A glutamate on a target loop, met by an arginine, a lysine and an asparagine from the starting antibody, is the most distinctive residue of this site. The target is the molybdopterin synthase sulfur carrier subunit from Bacillales, and the binder is an antibody Fv. Every structure and outcome here is computed, and none rests on a binding measurement.

Target sequence: MISILFFAQLQESMGQAQMEVPLAGKTVAEVKAWLEKEYPLLSLGQVMTAVNEEFARDQTIVNEGDQVAFIPPISGG

Starting design: VH: QVQLVQSGAEVKKPGASVKVSCKASGYKIPISNQHWVRQAPGQGLEWMGRIFIYKGNAKYAPRLQDRVTMTRDTSTSTVYMELSSLRSEDTAVYYCARFEYWPDSSTVVWGQGTTVTVSS VL: DVVMTQSPLSLPVTLGQPASISCKSSQSLIDINGDILLNWFQQRPGQSPRRLIYKASIRDSGVPDRFSGSGSGTDFTLKISRVEAEDVGVYYCMQELKGRLTFGQGTRLEIK

In silico complex, binder last:
């Protein structure tokens, strides 16, 4: 089980800030693909990913108990 | 592009607290951590802690964890560092620094520094 | 805790000559992406620090190409191919693994 956090417009699109999914052992790319399949209106192509508050690339493997955050870019002003 | 502007210099007595602000402008927020680093006169850089902007949780240096608190106000893009039970050894320039991460690069920006003087 | 140890702590150099600063970490600085989270900062007198190098070897934007970083494992080096007067200051290595920063003691570079 991993915990997924959604921020900004992703949180609004999902209607929730957090969910638990059985995707330990998958890459970040595989987690994104699974979410987009389960939630077709969700777009994760432009997001940045943090795993346990560390920047993570798409090929990074997530492990049991990891917290995975998807953070869309935000213009500062 | 991103700018960090800190609050002004402070003079405090031992035992008091100080709260320094660090306001960010003109920035995008992919993955960002706001750090606080201080430098006593003639000394090196000492990490105090950091706050993860999106989650609002903080990690502190073990030497300071009992006296330091970091918070943020996302509506004003401002991060605060509060140091309590001040001692003369806390006299230093206090810097905020923001690390932002991108797929192929990263950026770091420093505030201008805030001088805190603790004297009896 | 990750400990960062710099040498030398004082580095007098002749203008136009190369300079080299060593930094050693108490543990590997490789993150979950396989990146080496070792940074080099320059602090000129009276100024905030400025990043020169990140991921051990990547020059930050606007940094002259006379600065280069290298190293792997726990041993890292900052090199200045030709020292200029504007290079006077204190140089710090810094690790950022798991969101915690640890600085080396600093190396004071001066023109002799």
């Amino acid at each position: 089980m991993i915990s997924i956090l959604f921020f900004a417009q992703l949180q609004e699109s999902m209607g929730q800030a957090q969910m638990e999914v059985p995707l330990a052992g998958k890459t970040v790319a595989e987690v994104k693909a699974w979410l987009e399949k389960e939630y077709p209106l969700l777009s994760l192509g432009q997001v940045m990913t943090a795993v346990n508050e560390e920047f993570a690339r798409d090929q990074t493997i997530v492990n049991e108990g990891d917290q995975v955050a998807f953070i869309p870019p935000i213009s500062g002003g | 592009q991103v700018q960090l502007v800190q609050s002004g210099a402070e003079v405090k007595k031992p035992g008091a607290s100080v709260k320094v602000s660090c306001k960010a402008s003109g920035y995008k927020i992919p993955i960002s951590n706001q750090h606080w680093v201080r430098q006593a006169p003639g000394q090196g850089l000492e990490w105090m802690g950091r706050i993860f902007i999106y989650k609002g949780n903080a990690k502190y240096a073990p030497r300071l964890q009992d006296r330091v608190t970091m918070t943020r106000d996302t509506s004003t893009s401002t991060v605060y560092m509060e140091l309590s039970s001040l001692r003369s050894e806390d006299t230093a320039v206090y810097y905020c620094a923001r690390f932002e991460y991108w797929p192929d690069s990263s950026t770091v920006v420093w505030g201008q520094g805030t001088t805190v003087t603790v004297s009896s | 805790d990750v400990v960062m140890t710099q040498s030398p702590l004082s580095l007098p150099v002749t203008l136009g000559q190369p300079a080299s600063i060593s930094c050693k970490s108490s543990q590997s600085l490789i993150d979950i992406n396989g990146d080496i989270l070792l940074n080099w900062f320059q602090q000129r007198p009276g100024q905030s620090p400025r990043r020169l190098i990140y991921k051990a070897s990547i020059r930050d934007s606007g940094v002259p190409d006379r600065f280069s970083g290298s190293g792997s494992g726990t041993d890292f080096t900052l090199k200045i191919s030709r020292v200029e007067a504007e290079d006077v200051g204190v140089y710090y290595c810094m690790q950022e693994l798991k969101g915690r920063l640890t600085f080396g003691q600093g190396t004071r570079l001066e023109i002799k």

Binder residues are marked heavy or light and numbered sequentially along each chain. That glutamate is target Glu53.

## Trial 1: heavy 31 and 33

Heavy isoleucine 31 to arginine is paired with heavy asparagine 33 to methionine. The isoleucine rests against target Met48 and Ile71, while the asparagine grazes Glu53. Predicted binding is about level, so the start is kept. Heavy Arg31 still meets target Met48 and trades Ile71 for Pro73, while heavy Met33 finds no lasting partner. Arginine's long stem may partly stand in for isoleucine.

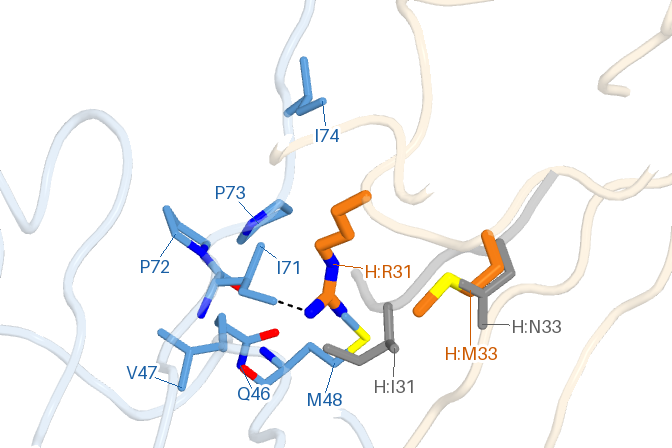
Heavy isoleucine 31 to arginine and asparagine 33 to methionine, with old side chains gray, new ones orange and target residues, including Met48, Ile71 and Pro73, blue. In every panel, a dashed line is a polar contact in that particular model; a bond that most other predictions lack is treated as absent in the text.

## Trial 2: light 98

Light lysine 98 to serine alters a residue that lies against target Glu54 and hydrogen-bonds to it through its own backbone. The result is a predicted loss. The variant cannot be placed reliably, but losing a long, positive side chain beside a glutamate is a plausible cause.

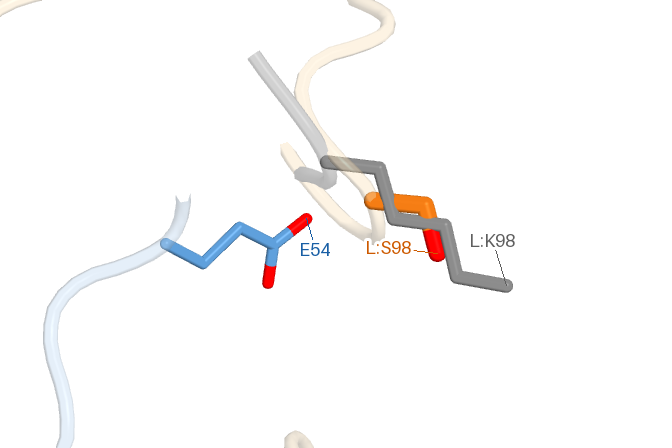
Light lysine 98 to serine, beside target Glu54.

## Trial 3: heavy 101

Heavy tyrosine 101 to lysine replaces a ring that leans on target Phe55. By the model, this variant is less likely to bind. Its position is uncertain, though a flexible, charged chain probably covers phenylalanine less well than another ring does.

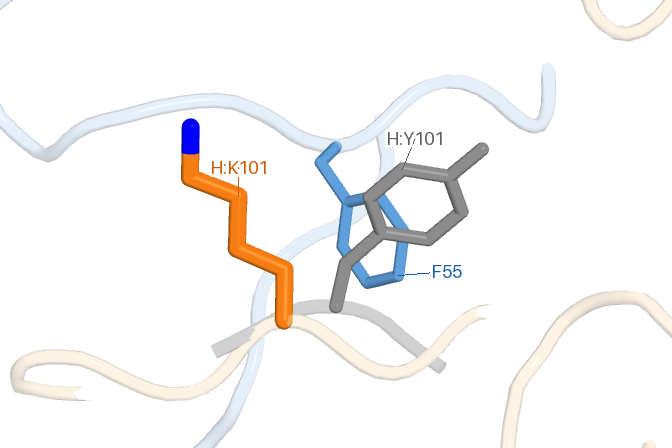
Heavy tyrosine 101 to lysine, beside target Phe55.

## Trial 4: heavy 52 and light 33

Heavy phenylalanine 52 to histidine comes with light asparagine 33 to tyrosine. The phenylalanine touches target Glu53, and the asparagine hydrogen-bonds to target Thr60 and the backbone of Phe55 and Arg57. Together the edits bring a predicted loss. No dependable structure emerges, and this trial alone cannot divide the blame.

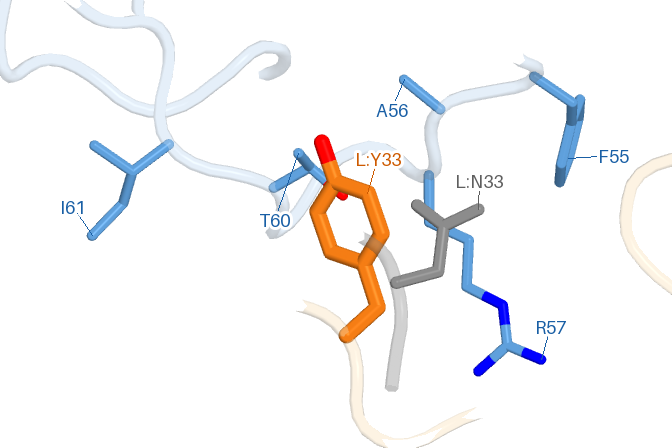
Light asparagine 33 to tyrosine, near target Phe55, Arg57 and Thr60.

## Trial 5: heavy 50

Heavy arginine 50 to histidine changes a salt-bridge partner of target Glu53. The prediction hardly moves, and the edit is not kept. Histidine makes no stable contact, but heavy Lys59 now pairs with the glutamate, which may compensate.

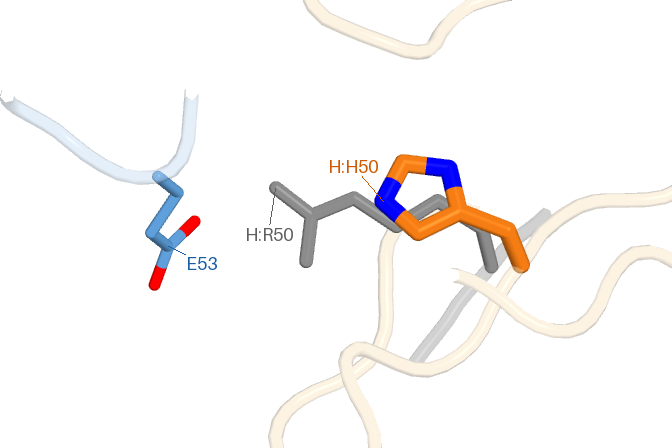
Heavy arginine 50 to histidine, with target Glu53.

## Trial 6: light 33

Light asparagine 33 to histidine puts a ring in place of the amide bonded to target Phe55, Arg57 and Thr60. The model finds binding less likely and offers no trustworthy arrangement. Histidine can form hydrogen bonds, but probably not with the compact amide's geometry.

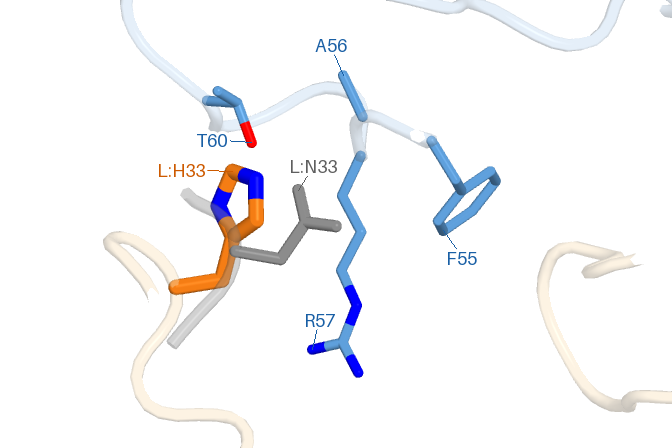
Light asparagine 33 to histidine, near target Phe55, Ala56, Arg57 and Thr60.

## Trial 7: light 33 again

Light asparagine 33 to tyrosine, now alone, replaces the same hydrogen-bonding amide. A predicted loss follows, with the new contacts unresolved. This edit is thus harmful even without the heavy 52 change. Two different rings faring poorly suggests that this target loop needs a small polar partner.

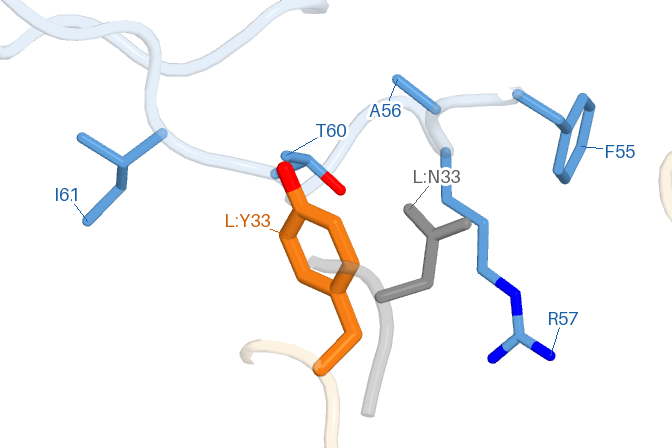
Light asparagine 33 to tyrosine, among target Phe55, Ala56, Arg57, Thr60 and Ile61.

## Trial 8: light 35

Light aspartate 35 to serine exchanges the residue that forms a salt bridge with target Arg57. The variant is less likely to bind, by the model, and has no reliable placement. Light Lys55 also sits near that arginine, so removing the negative charge may leave repulsion unbalanced.

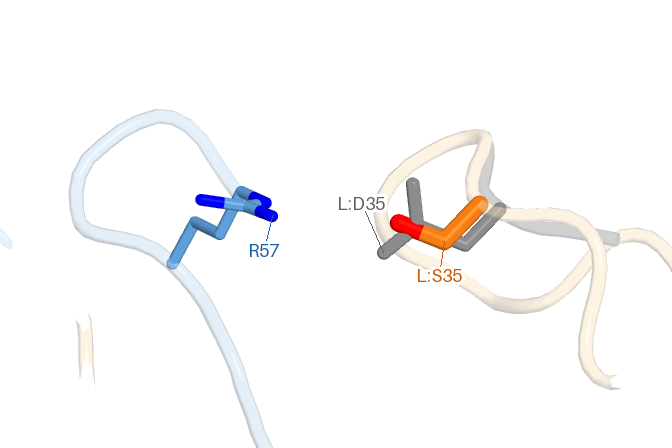
Light aspartate 35 to serine, with target Arg57.

## Trial 9: heavy 54

Heavy tyrosine 54 to proline, still made on the starting design, replaces a ring touching target Phe7, Ile71 and Ile74. The predicted gain is large, and this becomes the best design so far. Proline keeps only the Ile71 contact, while heavy Pro103 gains contact with target Phe55 and a backbone hydrogen bond to Arg57. A smaller, stiffer residue may let the whole antibody sit better, even though it touches less itself.

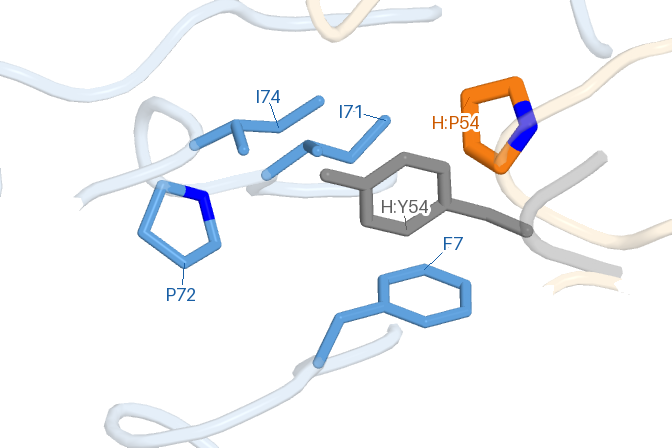
Heavy tyrosine 54 to proline, near target Phe7, Ile71, Pro72 and Ile74.

## Trial 10: light 98 again

Light lysine 98 to histidine revisits the neighbor of target Glu54. Against the best design so far, it is a predicted loss. Histidine still touches and hydrogen-bonds to the glutamate, but the backbone bond goes, and heavy Ile31 leaves target Met48, Phe55 and Ile71. As with serine, the missing positive charge may matter.

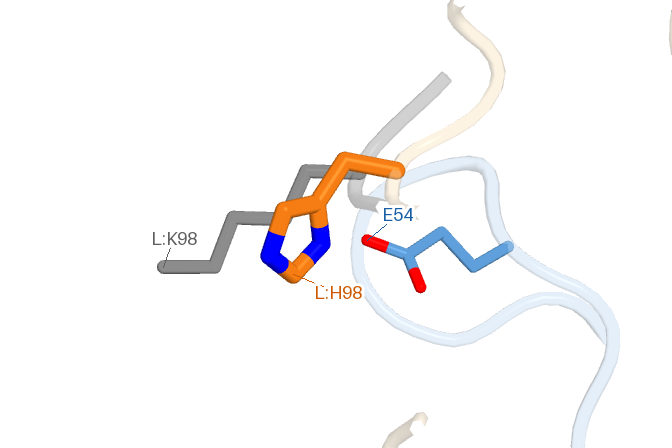
Light lysine 98 to histidine, beside target Glu54.

## Trial 11: light 30

Light isoleucine 30 to valine shortens a residue with no lasting target contact. Modelled binding becomes less likely. Valine makes no such contact either, yet heavy Ile31 again loses its hydrophobic partners as its neighbors pick up contacts. The effect seems indirect, and local contacts do not explain it.

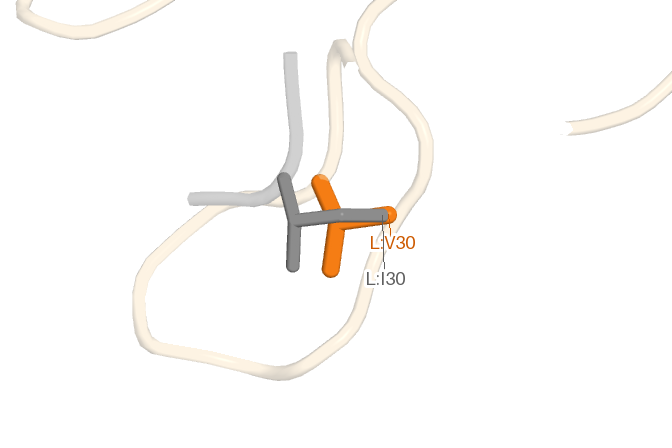
Light isoleucine 30 to valine, with no target residue near enough to draw.

## Trial 12: heavy 55 and 57

Heavy lysine 55 to leucine accompanies heavy asparagine 57 to threonine. The lysine forms a salt bridge with target Glu53 and a hydrogen bond with Gln67, and the asparagine hydrogen-bonds to Glu53. The pair gives a predicted gain, and both edits are carried forward. Leucine settles against target Leu5, Phe7 and Glu53, while threonine preserves the bond to Glu53. Covering hydrophobic strand residues may outweigh the lost salt bridge, although neither edit is tested alone.

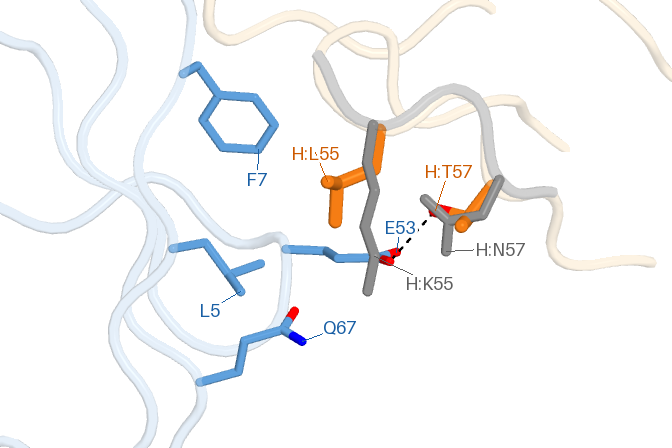
Heavy lysine 55 to leucine and asparagine 57 to threonine, with target Leu5, Phe7, Glu53 and Gln67.

## Trial 13: heavy 31

Heavy isoleucine 31 to leucine moves a branch in the side chain lying on target Met48, Phe55 and Ile71. The outcome is a predicted loss. Leucine touches target Ile74 instead, and heavy Pro30 parts from target Ile71 and Pro73. Since arginine is tolerated in the earlier paired edit, staying on Met48 may count for more than hydrophobicity alone.

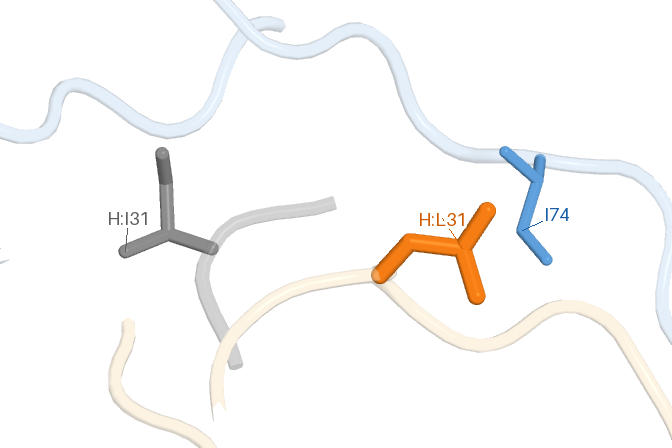
Heavy isoleucine 31 to leucine, beside target Ile74.

## Trial 14: heavy 52 and 102

Heavy phenylalanine 52 to arginine joins heavy tryptophan 102 to methionine. The phenylalanine lies against target Glu53, and the tryptophan only brushes Met48 and Phe55. By the model, this variant is far less likely to bind. Its contacts cannot be assigned with confidence. Either ring might help shape the binding loops, but their effects are not separated.

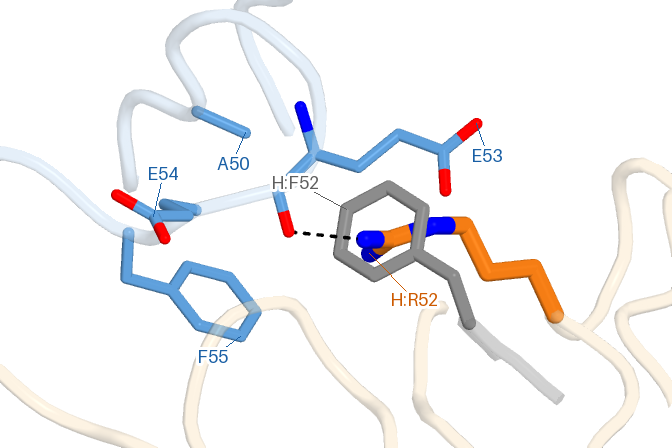
Heavy phenylalanine 52 to arginine, near target Ala50, Glu53, Glu54 and Phe55.

## Trial 15: heavy 29

Heavy isoleucine 29 to serine changes a residue that just reaches target Met48. It yields a predicted gain and is kept. Serine only skims target Met48 and Ile74, but heavy Pro30 now reaches target Pro72, and heavy Ile31 adds target Thr49 and Ala50. Despite some lost contacts elsewhere, the smaller residue may help by letting its loop settle closer.

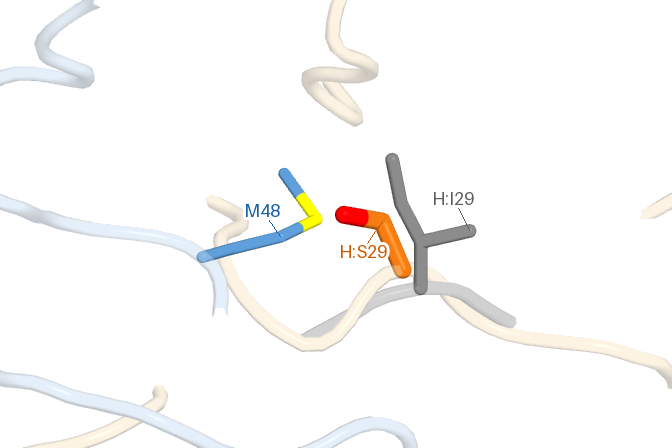
Heavy isoleucine 29 to serine, with target Met48.

## The resulting design

The best design overall carries four heavy-chain edits: isoleucine 29 to serine, tyrosine 54 to proline, lysine 55 to leucine and asparagine 57 to threonine. The model rates it far more likely to bind than the start and is confident of its interface.

Final design: VH: QVQLVQSGAEVKKPGASVKVSCKASGYKSPISNQHWVRQAPGQGLEWMGRIFIPLGTAKYAPRLQDRVTMTRDTSTSTVYMELSSLRSEDTAVYYCARFEYWPDSSTVVWGQGTTVTVSS VL: DVVMTQSPLSLPVTLGQPASISCKSSQSLIDINGDILLNWFQQRPGQSPRRLIYKASIRDSGVPDRFSGSGSGTDFTLKISRVEAEDVGVYYCMQELKGRLTFGQGTRLEIK

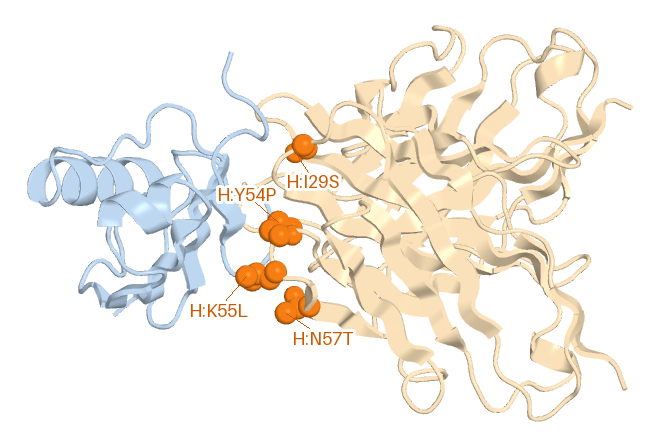
The final complex, with the target pale blue, the binder pale orange and side chains that differ from the start as orange spheres.

## What this target wants

The predictions favor compact hydrophobic side chains over the target's nonpolar surface: heavy Pro30 and Ile31 on target Met48 and Ile71, and heavy Pro54 and Leu55 around target Phe7. They also prefer a small residue at heavy 29 and an aromatic ring at heavy 101, against target Phe55.

Target Glu53 is met by heavy Arg50, Phe52 and Thr57, though the arginine appears replaceable when a nearby lysine steps in. On the light chain, the predictions favor Asn33 for hydrogen bonds to the target loop, Asp35 opposite target Arg57, and Lys98 beside target Glu54.

They argue against rings at light 33, removing the charge at light 35 or 98, and replacing the aromatics at heavy 52 and 102 together. Even mild swaps of the isoleucines at heavy 31 and light 30 bring predicted losses.